Designing a minibinder against an Impact N-terminal domain-containing protein

The target is an Impact N-terminal domain-containing protein from Mycoplasmopsis bovis. The site is a mostly helical surface bordered by strands and loops, and the binder is a helical protein of 69 residues.

Target sequence: MYVARCEYEIKKSRFIGYVFDILSKEEVKTYEQMLRKEHKKSTHICHAYSFYNNQSHNSGFNDDGEPSGTAGRPIARAIQLKSVENIAVFVVRYYGGIKLGGGGLIRAYNKCANLVIDEYINIKRG

Starting binder: DPDERELRRRVMAGRKASDFSRRDVRRLARLELRVAERHAEAGGEDDEEAMAGLRELFARVAELFAALQ

Predicted structure:
């Protein structure tokens, strides 16, 4: 189950951020499938993850049909810059009919990721 | 920014992870995000040489973060 959730809206697009604790790629896949069942009408479900397994570091990201480098990579950078580990961050997007452009997409995905990671950090503190 | 340009040059030249402080790596990550944003705003996704450079920078920064752990 997710630890943190947020919503963010810009130019009629809804972005819904989720943070899960993970220790494996199998968990990332499981949570992706769960979110696709919950959000069948979403336009994109993008993610990034970072975790340690026996001192072996694993990370990755997925743009899920957004233009290359505009979604998953900004999420991955949010994880790195917030210095959090053993998480997967998903951002579900419902397209609202107004284009954001490539730069707009990068800003929106990074913003949503930062918001939900900040919520995650707040929850972990207490 | 001259300091950030120097850091990028060092990372693209293949310098070892031990040559970069944690602060350097965080600065590189922020730089990559800004460069990617500016490139996407200019509609440069079809510029294959620029996209290849961004992919390489991203990969190198990811390696540096992994080495810091």
């Amino acid at each position: 189950m997710y630890v943190a959730r947020c919503e963010y809206e810009i130019k009629k697009s809804r972005f819904i951020g989720y943070v899960f604790d993970i220790l494996s790629k199998e968990e990332v896949k499981t949570y992706e499938q769960m979110l696709r069942k919950e959000h069948k009408k979403s336009t994109h479900i993008c993610h990034a993850y970072s975790f340690y397994n026996n001192q072996s570091h694993n990370s990755g990201f997925n743009d899920d049909g957004e233009p290359s480098g505009t979604a998953g990579r900004p999420i991955a950078r949010a994880i790195q810059l917030k210095s959090v580990e053993n998480i997967a961050v998903f951002v579900v997007r419902y397209y609202g009919g107004i284009k954001l452009g490539g730069g707009g997409l990068i800003r929106a995905y990074n913003k949503c990721a930062n918001l939900v990671i900040d919520e995650y950090i707040n929850i972990k503190r207490g | 920014d001259p300091d950030e340009r120097e850091l990028r040059r060092r990372v693209m030249a293949g310098r070892k992870a031990s040559d970069f402080s944690r602060r350097d790596v965080r600065r590189l990550a922020r730089l990559e995000l800004r460069v990617a944003e500016r490139h996407a705003e200019a509609g440069g996704e079809d510029d294959e040489e620029a996209m290849a450079g961004l992919r390489e920078l991203f990969a190198r920064v990811a390696e540096l973060f992994a080495a810091l752990q």

All structures and binding outcomes here are computed predictions, not laboratory measurements.

At the start, the binder's second helix supplies most contacts. Its R26 hydrogen-bonds to target S83 and the L81 backbone, A29 rests against R77 and L81, and L33 and A36 meet N110 and I106, respectively. Binder E32 forms salt bridges with R73 and R77, as E37 does with R107. From the third helix, F58 reaches target R73 and R77, and F65 lies against Q80. Each mutant is built from the working design, the best so far, and compared with it.

1. It seems that E41P/E45D/L54N is unfavorable to predicted binding. Binder E41 only grazes target R107, while E45 and L54 have no lasting contact. The mutant has no reliable pose. Proline may disrupt the second helix, but the changes cannot be separated.

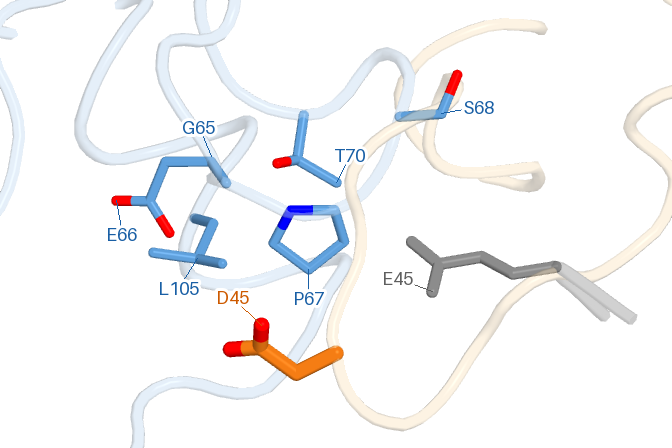
E45D near target E66, P67 and S68, overlaid on the earlier pose, with old side chains gray, new ones orange and target residues blue. Throughout, dashed lines are the polar contacts of just the one model drawn; the text follows the consensus of the predictions, so the two can differ.

2. With A29Y/A66L, the binder is predicted to bind more loosely. The small binder A29 sits against target R77 and L81, whereas A66 makes no consistent contact. The mutant cannot be placed with confidence, perhaps because tyrosine's rigid ring crowds that spot.

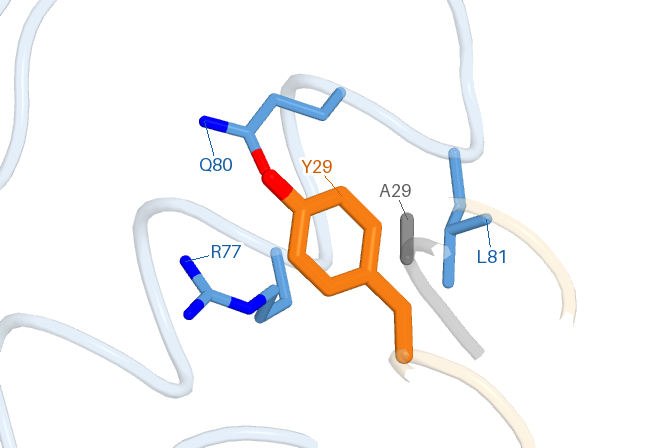
A29Y beside target R77, Q80 and L81.

3. Should the binder carry R30E/L54K, its predicted affinity falls. Binder R30 merely brushes target L81, and L54 has no regular partner, so the old contacts explain little. No dependable pose emerges to show new ones.

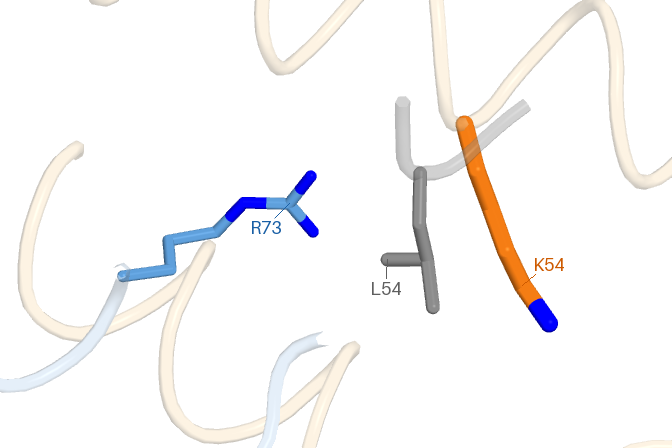
L54K beside target R73.

4. A29Y/L33A appears unfavorable to modelled binding. Tyrosine again takes the binder position facing target R77 and L81, while alanine shortens the side chain that meets N110. The placement is uncertain. Both mutants containing Y29 fare worse, which casts suspicion on it without isolating it.

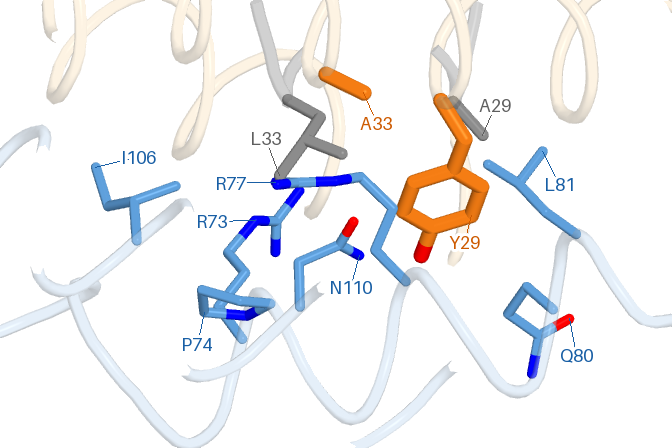
A29Y/L33A among target R77, L81, I106 and N110.

5. As for E32W/F58Y, the binder is expected to hold the target more loosely. Tryptophan cannot replace binder E32's salt bridges to target R73 and R77, and tyrosine lengthens the ring beside R73. Either could explain the lack of a convincing pose.

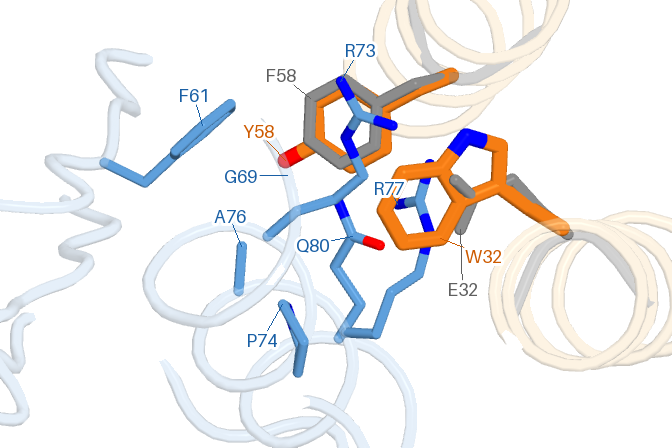
E32W/F58Y near target R73, P74 and R77, overlaid on the earlier pose.

6. Should the binder carry D19S/A29M, its predicted affinity rises. Binder loop position 19 stays out of contact, while M29 keeps alanine's partners, target R77 and L81, and adds Q80. Flexible, unbranched methionine plausibly follows this surface better than tyrosine. The pose shifts, bringing binder L33 against R77 and E37 against G103. This mutant becomes the working design.

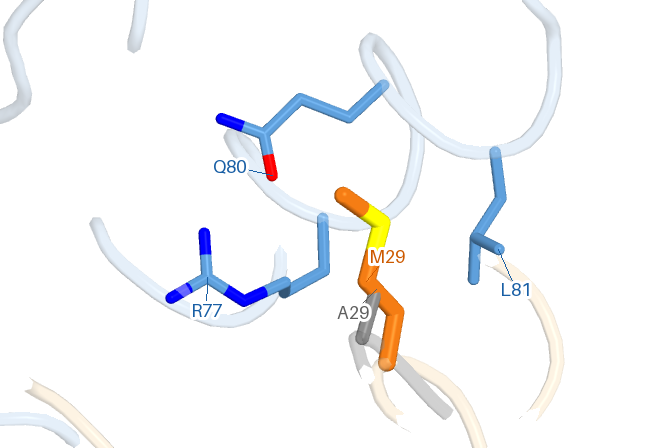
A29M beside target R77, Q80 and L81.

7. It seems that M29I/E32A/E41R is very unfavorable to predicted binding, and the pose becomes unreliable. In the working design, binder M29 spans target R77, Q80 and L81, E32 pairs with R77, and E41 with R107. Isoleucine has less reach, alanine has no charge, and arginine may repel R107. All could contribute.

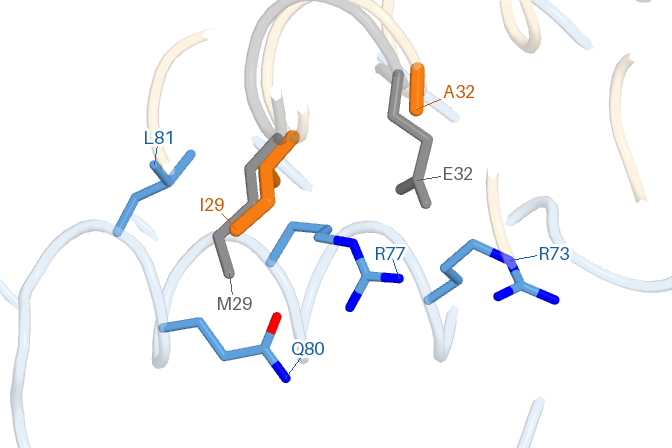
M29I/E32A near target R73, R77, Q80 and L81, overlaid on the earlier pose.

8. With A40D/E41L, modelled binding is looser. Binder position 40 trades target G102 for G103, G104 and a salt bridge to R107, while L41 loses the glutamate's bridge and hardly reaches R107. The pose shifts, moving binder L33 from P74 and R77 to N110. The relocated charge apparently does not make up for these losses.

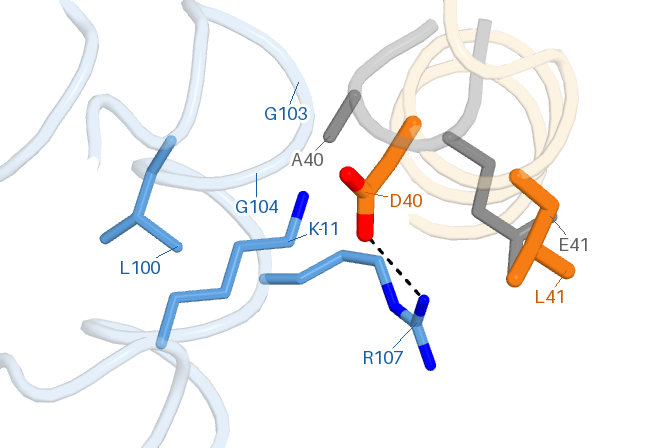
A40D/E41L near target G103, G104 and R107, with the old binder overlaid on the new pose.

9. Given E37S/Q69Y, the binder's expected affinity drops. Binder E37 lies against target G103 and R107 and forms a salt bridge with the latter; serine offers only a hydrogen bond to R107. Y69 loses glutamine's hydrogen bond to target Y52. As the pose shifts, binder L33 again leaves P74 and R77, and R26 lets go of S83.

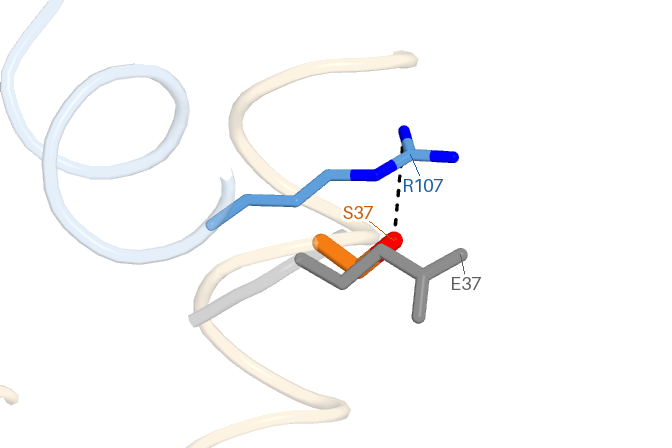
E37S beside target R107, with the old binder overlaid on the new pose.

10. L33T/F58E looks strongly unfavorable to predicted binding. Binder L33 covers target P74 and R77, and F58 leans on R73. An arginine's hydrocarbon stem and flat tip offer surface for such packing, which smaller, more polar replacements may serve poorly. The mutant finds no trustworthy pose.

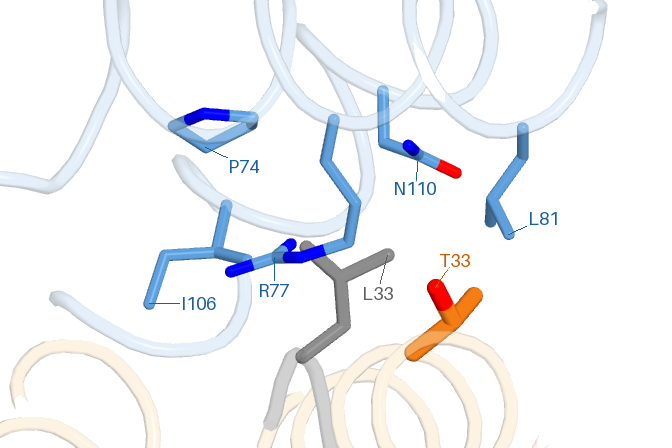
L33T among target P74, R77, L81, I106 and N110.

11. As for E37D/A40V/F65S, the binder is predicted to bind far more loosely, with no clear placement. Aspartate shortens the binder's reach toward target R107, valine adds bulk beside G102, and serine removes the ring resting on Q80. Their individual costs are unknown.

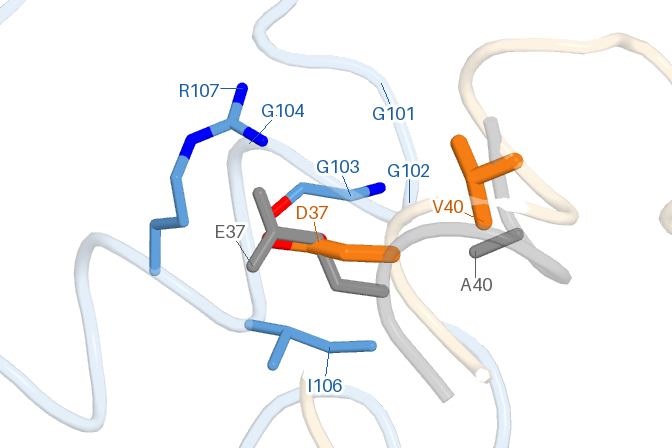
E37D/A40V near target G102, G103, I106 and R107, overlaid on the earlier pose.

12. Should the binder carry L33D/E37D, its computed affinity falls sharply. A charge replaces the leucine covering target P74 and R77, and the acid facing R107 is shortened. No credible pose remains. Negative charge alone seems insufficient, even near arginines.

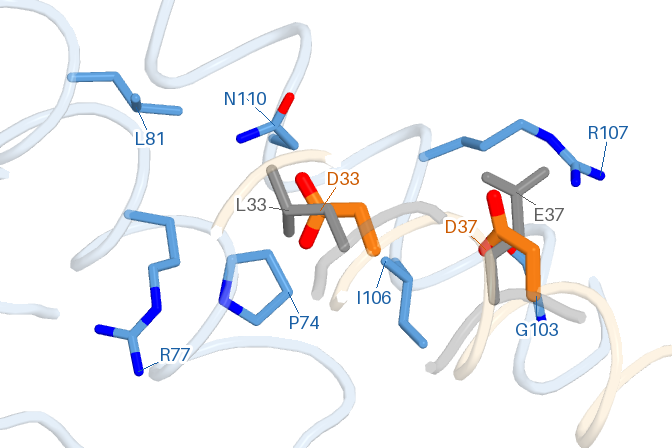
L33D/E37D near target P74, R77 and R107, overlaid on the earlier pose.

13. It seems that H39F/F58H is very favorable to predicted binding. Binder position 39 has no stable contact before or after. H58 preserves the packing against target R73 and adds a hydrogen bond, while binder E37 exchanges G103 for I106. A compact polar ring may suit R73 better than the longer tyrosine or ringless glutamate, although F39 could help indirectly. This mutant is the new working design.

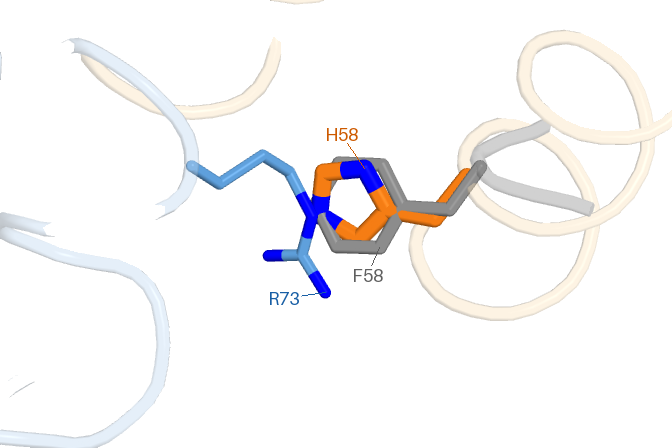
F58H beside target R73.

14. With R26D/L33I, the binder is expected to bind much more loosely and has no well-defined pose. Binder R26 lies along target L81 and hydrogen-bonds to its backbone and to S83; aspartate lacks both the length and the donor groups. Isoleucine branches nearer the backbone than leucine and may fit P74 and R77 less well.

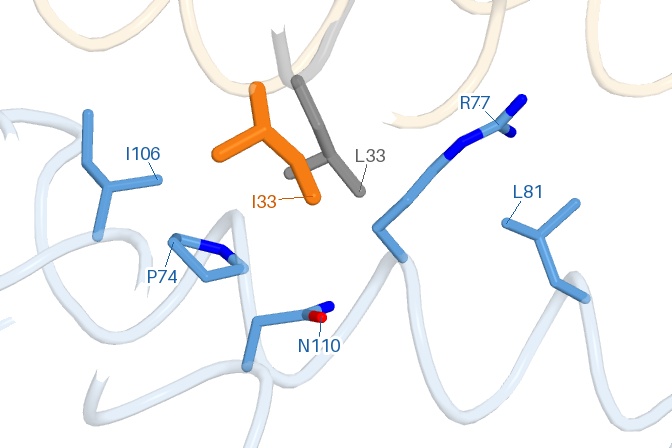
L33I among target P74, R77, L81, I106 and N110.

15. Given E32L/F65L, predicted affinity falls steeply. Binder E32's salt bridge to target R77 and F65's contact with Q80 disappear. The binder adopts a different pose, with both leucines against target L23, suggesting that the original pair helps fix its position.

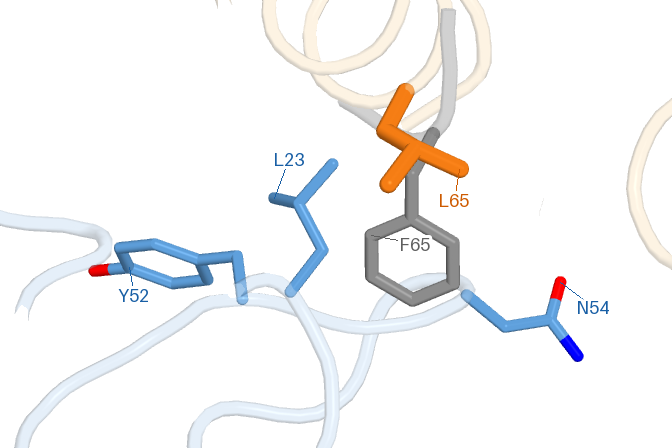
F65L near target L23, Y52 and N54, with the old binder overlaid on the new pose.

16. R10E/V11L/A62N appears favorable to modelled binding. Binder positions 10 and 11, in the first helix, remain out of contact. N62 hydrogen-bonds to target R77, where alanine has no steady contact. Binder F65 gains target H57, while M29 loses R77. Asparagine's amide is a natural partner for arginine and a plausible, though unisolated, source of the gain. All three changes enter the working design.

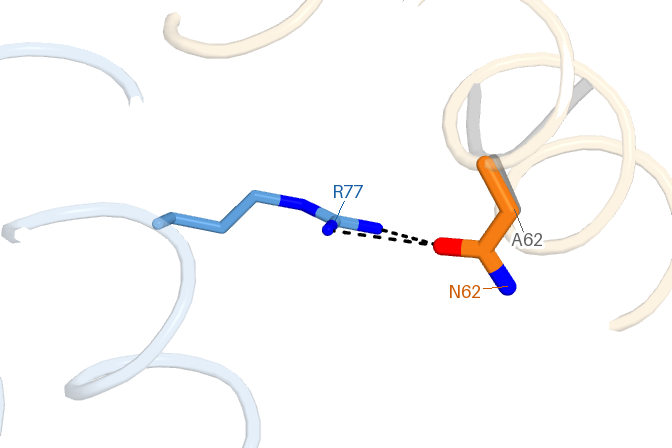
A62N beside target R77.

17. As for L33A/H58E, modelled binding is far looser. In a different pose, binder position 33 abandons target P74 and R77 and only skims L81, N110 and N114. Position 58 gives up its packing and hydrogen bond with R73 to form a salt bridge with R107. A new ion pair need not mean a better interface.

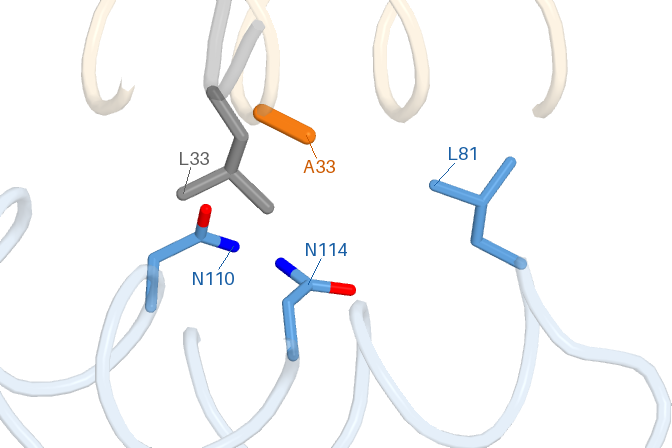
L33A near target L81, N110 and N114, with the old binder overlaid on the new pose.

18. Should the binder carry A36T/E37K/Q69R, its predicted affinity drops greatly, leaving the pose unresolved. Binder A36 scarcely meets target I106, but E37 lies against I106 and pairs with R107, which lysine would probably repel. Arginine also replaces the glutamine that hydrogen-bonds to target Y52 and rests on H57.

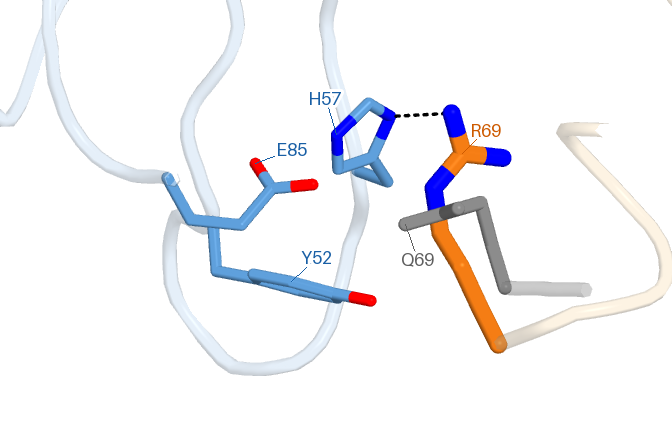
Q69R near target Y52, H57 and E85.

The best design is mutant 16, which combines D19S/A29M, H39F/F58H and R10E/V11L/A62N. It is predicted to bind far better than the starting binder, and its interface is modelled with confidence.

Final binder: DPDERELRRELMAGRKASSFSRRDVRRLMRLELRVAERFAEAGGEDDEEAMAGLRELHARVNELFAALQ

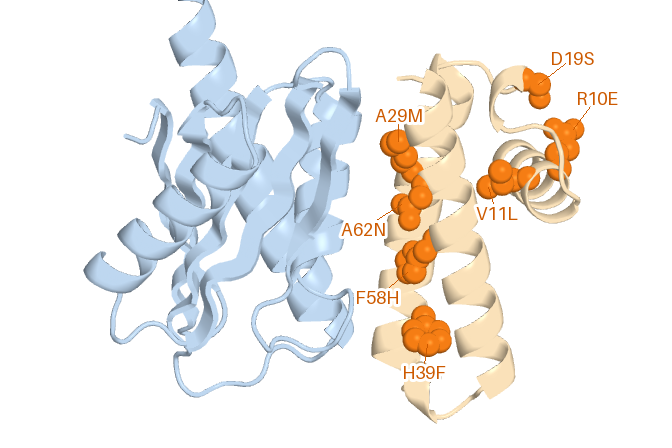
The final complex, with the target pale blue, the binder pale orange and side chains that differ from the start as orange spheres.

The predictions favor a binder that surrounds the target's arginines with both packing and polar partners. Target R73 takes a compact, hydrogen-bonding ring, binder H58. Target R77 takes binder E32's charge, N62's amide and L33's hydrophobic side chain, which also covers P74. Target R107 pairs with glutamates at binder positions 37 and 41.

Around these, the predictions favor flexible methionine at binder position 29 against target Q80 and L81, and arginine at 26 reaching L81 and S83. Small binder A40 sits beside target G102, aromatic F65 against H57 and Q80, and Q69 hydrogen-bonds to Y52.

They argue against tyrosine at binder position 29, replacing L33, putting glutamate at 58, and shortening, neutralizing or reversing the acids that face R77 and R107. Because every mutant combines changes, these preferences for single positions remain inferences.